Designing a nanobody against a bacterial PilT domain protein

A binder at this site has to cover a surface on which nonpolar and aromatic side chains lie among lysines and acids, spread over helices and the loops between them. Burying the nonpolar parts can pay, but every polar group stripped of water needs a new partner, and the binder's loops must reach these groups without strain.

The target is a bacterial PilT domain protein, or possibly one domain of it: MESMIAIDTNIIVRFITKDDELQYQQSLELFKNKNIFIPDTVILECEWVLRFAYKFKPLEICQAFRKVFGLPNVYLTN

The starting design is a nanobody (VHH): QVQLVESGGGLVQAEGSLRLSCLVSGDTSIVIWMGWYRQAPGKQREFVARIYSGGVTNYADSVRGRFTISKDNSKKTLYLQMGSLQPEDTAVYYCRLYDFDDYWGQGTQVTVSS

Predicted complex (target, then binder):
Amino acid sequence: MESMIAIDTNIIVRFITKDDELQYQQSLELFKNKNIFIPDTVILECEWVLRFAYKFKPLEICQAFRKVFGLPNVYLTN
Amino acid sequence: QVQLVESGGGLVQAEGSLRLSCLVSGDTSIVIWMGWYRQAPGKQREFVARIYSGGVTNYADSVRGRFTISKDNSKKTLYLQMGSLQPEDTAVYYCRLYDFDDYWGQGTQVTVSS
Repeated sequence: MESMIAIDTNIIVRFITKDDELQYQQSLELFKNKNIFIPDTVILECEWVLRFAYKFKPLEICQAFRKVFGLPNVYLTN
Repeated sequence: QVQLVESGGGLVQAEGSLRLSCLVSGDTSIVIWMGWYRQAPGKQREFVARIYSGGVTNYADSVRGRFTISKDNSKKTLYLQMGSLQPEDTAVYYCRLYDFDDYWGQGTQVTVSS
């Protein structure tokens, strides 16, 4: 099954941080089973959340994004 | 390969204090957070405290105000300062590190007697 969904910031943040086990598992299921589109505005919002709510440094945010964007079923805007 | 080694557990009387340490060895490229979990006999492992790489902390309601999580990056060590200990805090305490891979220590026993 190859359906495409757009996802929001909370799904990405829960997947990156794994700080809420239930929401992490829900996010993981989407990343495992769906083709995921991440809009540019969602990427910007994720960066803002990680930087200001979690106090991550820019390098840490880049490395976290590299892990998500490197997944084979994740598509960015173009 | 990342390894976590806990220490500092032991027997302590109620209302006492104890500090747990977790030494991190091996190469990590990015640490999202480190934390402490505990498992009492016959119960499921439960979250205690977490510290993110940027210093933000979270605590379980049952320990908020009594326990303090901290880290010393130069010593590659995570700490849990436990105060006002009660018998219900008796458990094996586990260190956990998340860097997109999940690592657990082998645990250290904390026993609080009345």

All structures and outcomes here are model predictions, and experiments might show something different. Numbering runs sequentially along each chain and follows no antibody scheme. Each variant is made from the best design so far, called the baseline, and is compared with it. Changes are always in the binder, and target residues are marked as such.

1. I30L + D99N outperforms the starting design in silico. In CDR1, I30 lies against target E60 and Q63, whereas L30 lies against target Q63 and K67, and the backbone of binder S29 gains a hydrogen bond to target Q63. Leucine branches farther from the backbone and may fit these long side chains better. In CDR3, position 99 loses a negative charge but has no lasting target contact in either form. Neither change can be credited alone, and both enter the baseline.

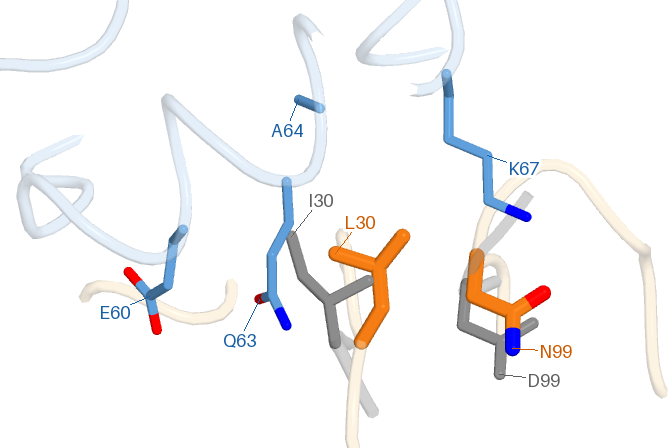
I30L + D99N near target E60, Q63, A64 and K67, with old side chains in gray, new ones in orange and target residues in blue. Each close-up shows one of several predicted models, with close polar atoms joined by dashes; the text follows the consensus of the predictions, so the two can differ.

2. L30I + Y52T is strongly disfavored by the calculation. In the baseline, Y52 of CDR2 hydrogen-bonds to target D19 and rests against target D19, Y54 and F56, while L30 meets target Q63 and K67. The variant has no reliable binding pose. Threonine keeps a hydroxyl but lacks the ring and its reach, which is the likelier problem because the starting design accommodates I30. The baseline stays.

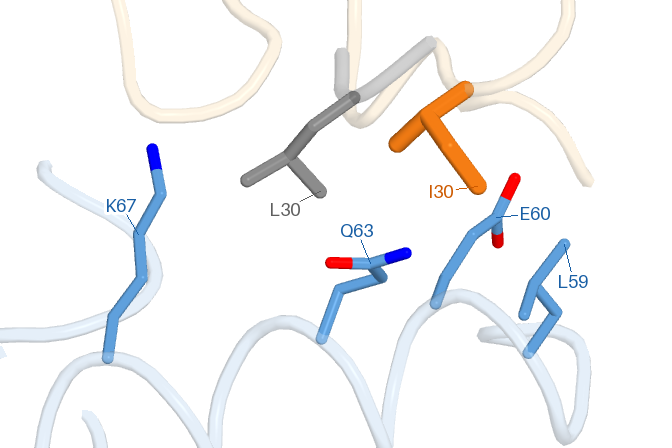
The L30I change beside target L59, E60, Q63 and K67.

3. D102S makes predicted affinity fall sharply. D102 in CDR3 forms a salt bridge with target K18, and serine only grazes that lysine. A shorter, neutral side chain cannot supply the countercharge, which suggests that this ion pair matters. D102 is kept.

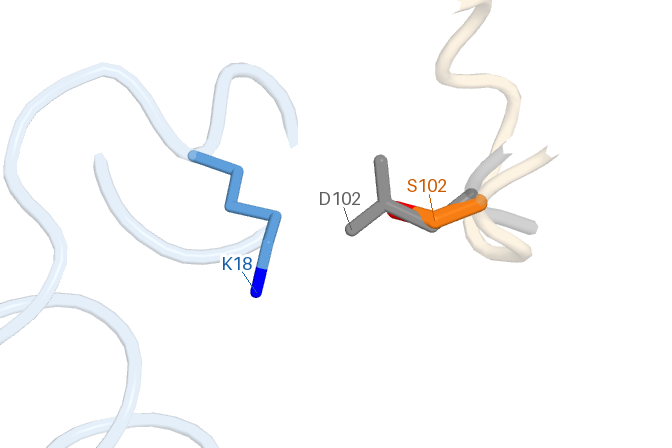
D102S beside target K18.

4. W33T gives a much poorer predicted binder. W33 in CDR1 hydrogen-bonds to the backbone of target T17, and threonine does so too. Elsewhere, binder R50 gains a hydrogen bond to the target D19 backbone, binder Y52 meets target T17 and binder R96 pairs with target E21, while the bond from S29 to target Q63 disappears. These contacts do not readily explain so large a loss, though they indicate that keeping the T17 bond is not enough. The change is dropped.

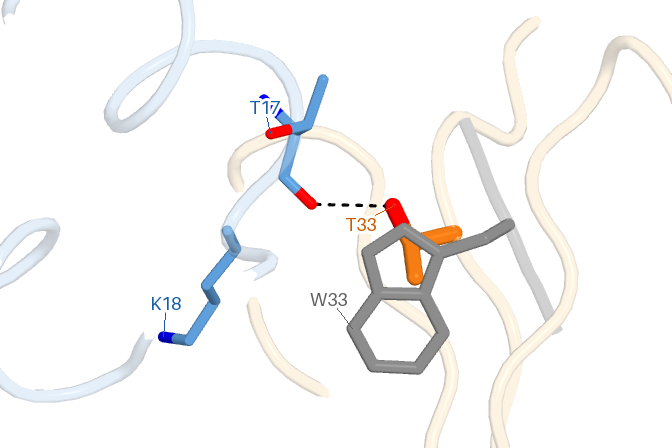
W33T beside target T17 and K18.

5. S29F + W33G underperforms the baseline in silico. In CDR1, the backbone bond from position 29 to target Q63 gives way to a glancing touch by phenylalanine, and G33 has no persistent contact. Binder Y52 leaves target D19 to lie against target T17 and bond to its backbone. Binder R96 trades its closeness to target K18 for a salt bridge with target E21. The weakened CDR1 contacts may outweigh these gains, but the two changes cannot be separated, and neither is kept.

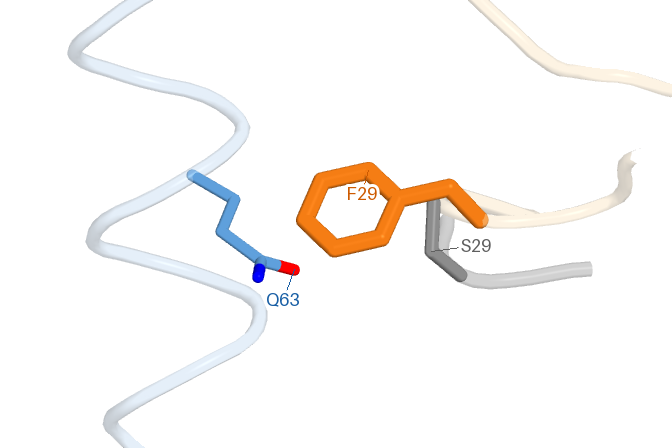
The S29F change beside target Q63.

6. V56G is computed to be highly unfavorable. Binder V56 in CDR2 sits against target Y54 and K55, and with glycine the complex cannot be placed with confidence. Valine offers a compact nonpolar surface to the tyrosine ring and the lysine's carbon chain. Glycine removes that surface and may also loosen the loop, so V56 remains.

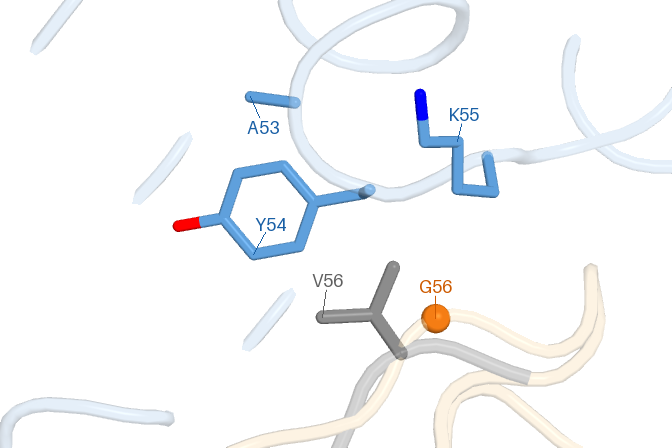
V56G beside target A53, Y54 and K55.

7. F100A lowers predicted affinity steeply. The ring of F100 in CDR3 nestles among target F15, I16, A64, K67 and V68, a largely nonpolar patch on the helices. With alanine, no dependable pose emerges. A methyl group probably leaves most of this patch uncovered, and the baseline keeps F100.

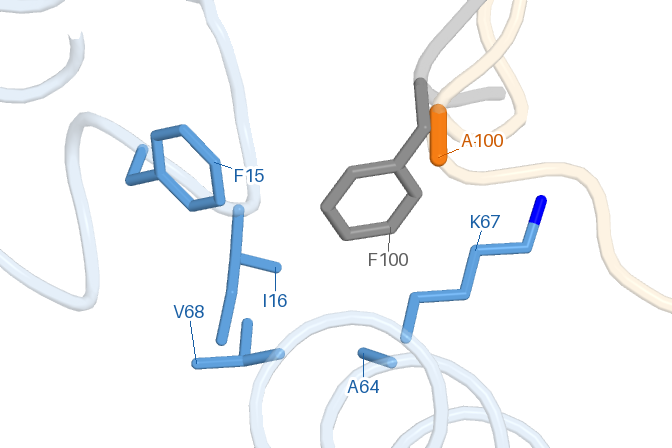
F100A among target F15, I16, A64, K67 and V68.

8. G54E underperforms by a wide margin in silico. Binder G54 in CDR2 only skims target Y54, K55, F56 and E60. Glutamate leans on target K55 and forms a salt bridge with target K57, but the binder shifts. Binder L30 moves from target K67 to E60, I32 loses target I16, and S29 loses its bond to target Q63. Binder R96 now pairs with target E21, and Y98 bonds to the target I16 backbone. The new interactions apparently do not repay the disturbed fit, and glycine stays.

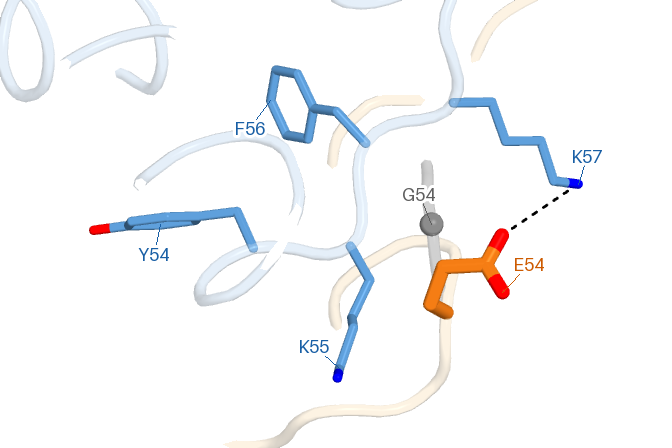
G54E beside target Y54, K55, F56 and K57.

9. Y98R is heavily disfavored by the calculation. Y98 in CDR3 hydrogen-bonds to the backbone of target F15 and lies along target T17 and K18. The arginine variant yields no trustworthy pose. Arginine can donate hydrogen bonds, but it replaces a rigid ring with a flexible chain and would bring positive charge near target K18. Either could be costly, and the change is not adopted.

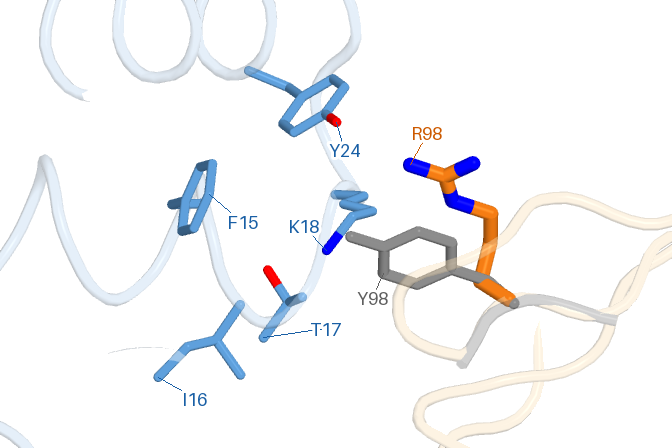
Y98R near target F15, I16, T17, K18 and Y24.

10. L30I + W33Y is a poorer predicted binder than the baseline. I30 keeps target Q63 but loses K67, and Y33 rests on target K18 in place of tryptophan's bond to the T17 backbone. Binder Y52 moves from target D19 to T17, Y98 loses target T17, and R96 gains a salt bridge with target E21. Since both CDR1 changes arrive together, the loss cannot be assigned to either. The baseline is unchanged.

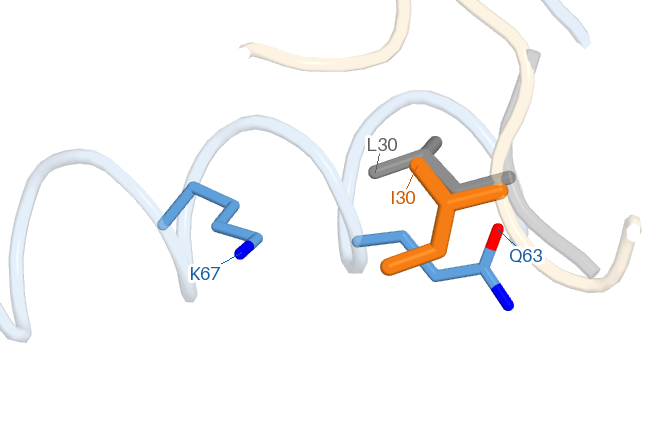
The L30I change beside target Q63 and K67.

11. D102Y brings a large fall in predicted affinity. The salt bridge to target K18 is no longer possible, and the binder's placement becomes uncertain. Small serine and large tyrosine both fare badly here, which points to the missing negative charge as the shared cause. D102 again stays.

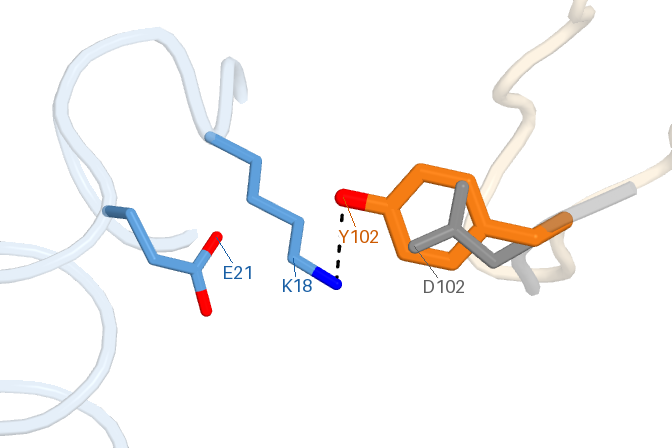
D102Y near target K18 and E21.

12. Y52M is computed to be very unfavorable. Tyrosine bonds to target D19 and contacts target D19, Y54 and F56, whereas methionine leaves the pose unresolved. Methionine is long and nonpolar but has neither a flat ring nor a hydroxyl. Together with the threonine variant, this suggests that the position needs tyrosine's combination of the two, and Y52 is retained.

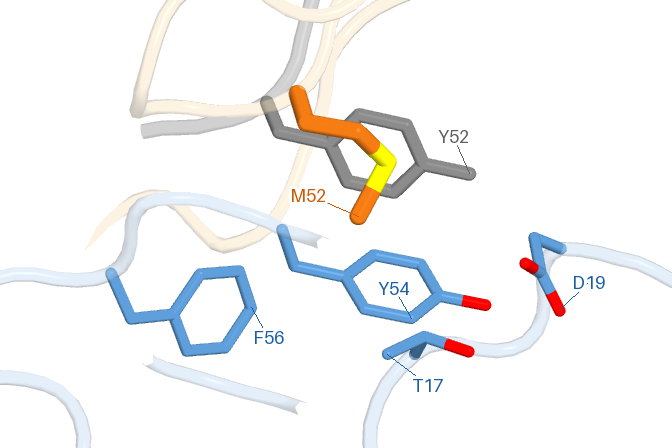
Y52M beside target T17, D19, Y54 and F56.

13. I32G + F100R gives a far weaker predicted binder. I32 in CDR1 touches target I16 and F56, and F100 covers the adjoining nonpolar patch. No credible pose is found for the variant. Glycine strips away one nonpolar contact surface, and arginine would put a charge on the other, close to target K67. Either change might be enough to cause the loss, and both are discarded.

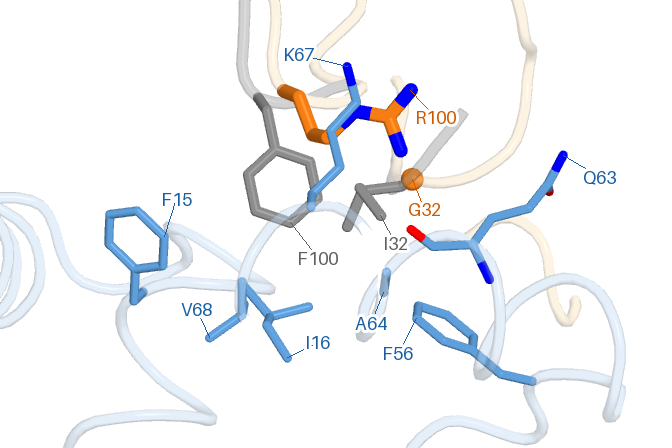
I32G + F100R laid onto the earlier design's pose, with target F15, I16, F56, Q63, A64, K67 and V68.

14. Y98N sends predicted affinity far down. The model no longer settles on a pose, so nothing can be seen to replace tyrosine's contacts with target F15, T17 and K18. Asparagine is neutral, which means that charge repulsion cannot be the whole story at position 98. It probably lacks both the reach to the target F15 backbone and the flat surface of the ring. The baseline holds.

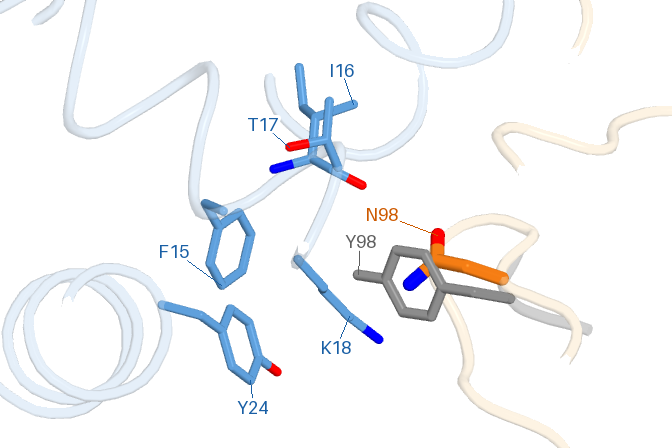
Y98N near target F15, I16, T17, K18 and Y24.

15. L30I + Y98H falls far short of the baseline in silico. The variant gives no firm pose in place of the one where L30 meets target Q63 and K67 and Y98 bonds to target F15. Histidine is aromatic, but shorter and more polar than tyrosine. The result fits the other losses at position 98, although L30I may contribute. Neither change is carried forward.

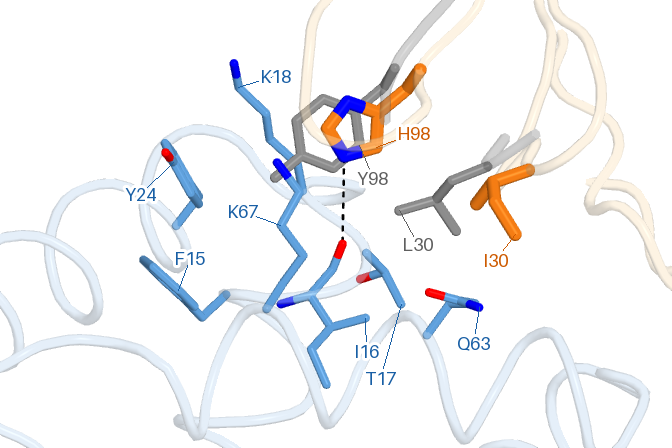
L30I + Y98H with target F15, I16, T17, K18, Y24, Q63 and K67.

16. R96I is favored by the calculation. R96 in CDR3 holds a positive charge close to target K18, while isoleucine makes no sustained target contact. Binder Y52 loses its bond and contact with target D19, and Y98 loses target T17, so added contact does not account for the gain. Relief of repulsion at the lysine that binder D102 engages is the plausible reason. I96 joins the baseline.

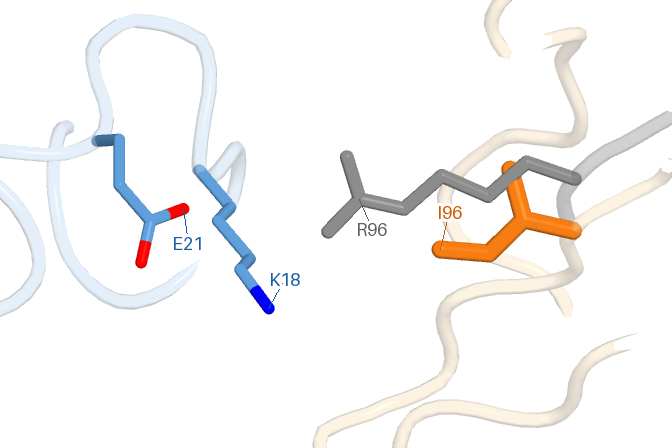
R96I near target K18 and E21.

17. I32L lowers predicted affinity. Leucine touches the same target residues as isoleucine, I16 and F56, and binder W33 gains contact with target T17. The contacts therefore leave the loss unexplained. Isoleucine's branching close to the backbone may suit the space or the shape of CDR1 better, and I32 is kept.

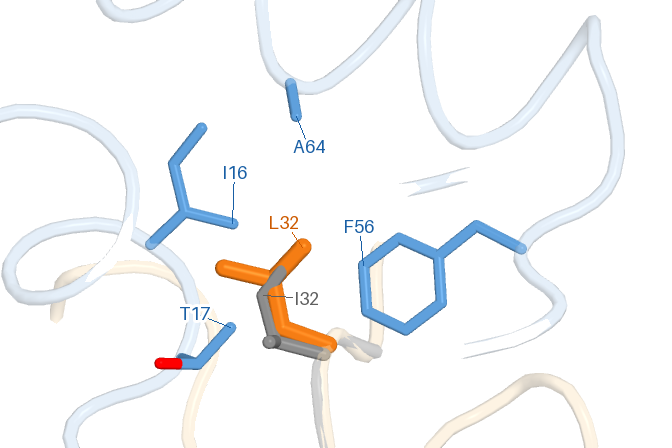
I32L beside target I16, T17, F56 and A64.

18. G54M is strongly disfavored by the calculation. Where glycine lightly brushes target Y54, K55, F56 and E60, methionine leaves no well-defined pose. A charged and a nonpolar side chain have now both done badly here. There may be too little room, or the CDR2 turn may need backbone angles that glycine adopts most easily. G54 remains.

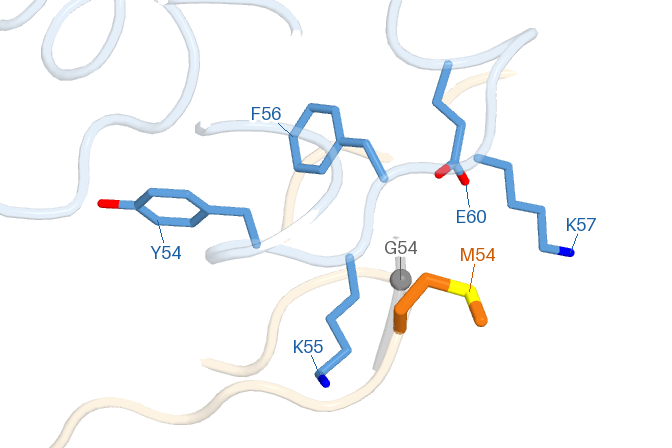
G54M beside target Y54, K55, F56, K57 and E60.

19. W33F raises predicted affinity. Tryptophan's hydrogen bond to the target T17 backbone is lost, and phenylalanine rests against target K18. A compact nonpolar ring may suit the lysine's carbon chain. Tyrosine makes the same contact in variant 10, which underperforms, but that variant also carries L30I and still has R96, so its hydroxyl cannot be singled out. F33 enters the baseline.

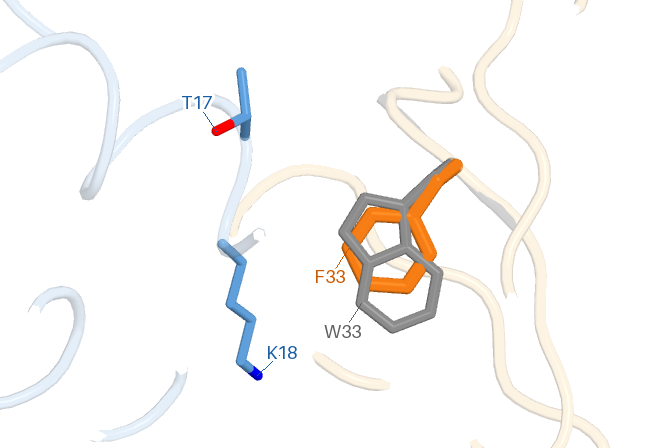
W33F beside target T17 and K18.

The best design overall carries I30L + W33F + R96I + D99N and is a far better predicted binder than the start, with a confidently modelled interface: QVQLVESGGGLVQAEGSLRLSCLVSGDTSLVIFMGWYRQAPGKQREFVARIYSGGVTNYADSVRGRFTISKDNSKKTLYLQMGSLQPEDTAVYYCILYNFDDYWGQGTQVTVSS

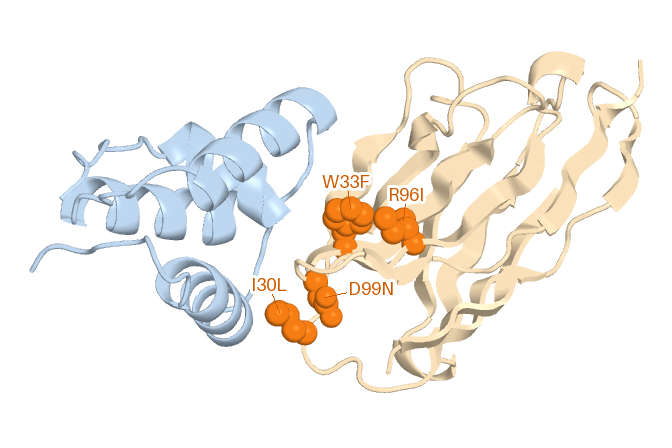
The whole final complex, with the target in pale blue, the binder in pale orange and the side chains that differ from the start as orange spheres.

The predictions favor nonpolar cover for the target's nonpolar surface. Binder F100 supplies a large ring for target F15, I16, A64, K67 and V68, I32 fits against target I16 and F56, and V56 covers target Y54 and K55. L30 lies along target Q63 and K67, though its benefit is never tested alone.

Around target K18, they favor an acid at binder position 102, a phenylalanine at 33 and a neutral residue in place of arginine at 96. They also favor tyrosine at 52 and 98, where it combines ring contact with a hydrogen bond to the target backbone, at T17 and F15 respectively in the final model. Binder R50 bonds to the target K18 backbone and S53 to target E60, but neither position is varied.

The calculations argue against shrinking the nonpolar side chains at 56 and 100, replacing either tyrosine, neutralizing D102 or putting a long side chain at binder position 54. Even leucine for isoleucine at 32 is disfavored. A new salt bridge is a poor guide by itself, since those to target E21 and K57 appear only in variants that underperform in silico.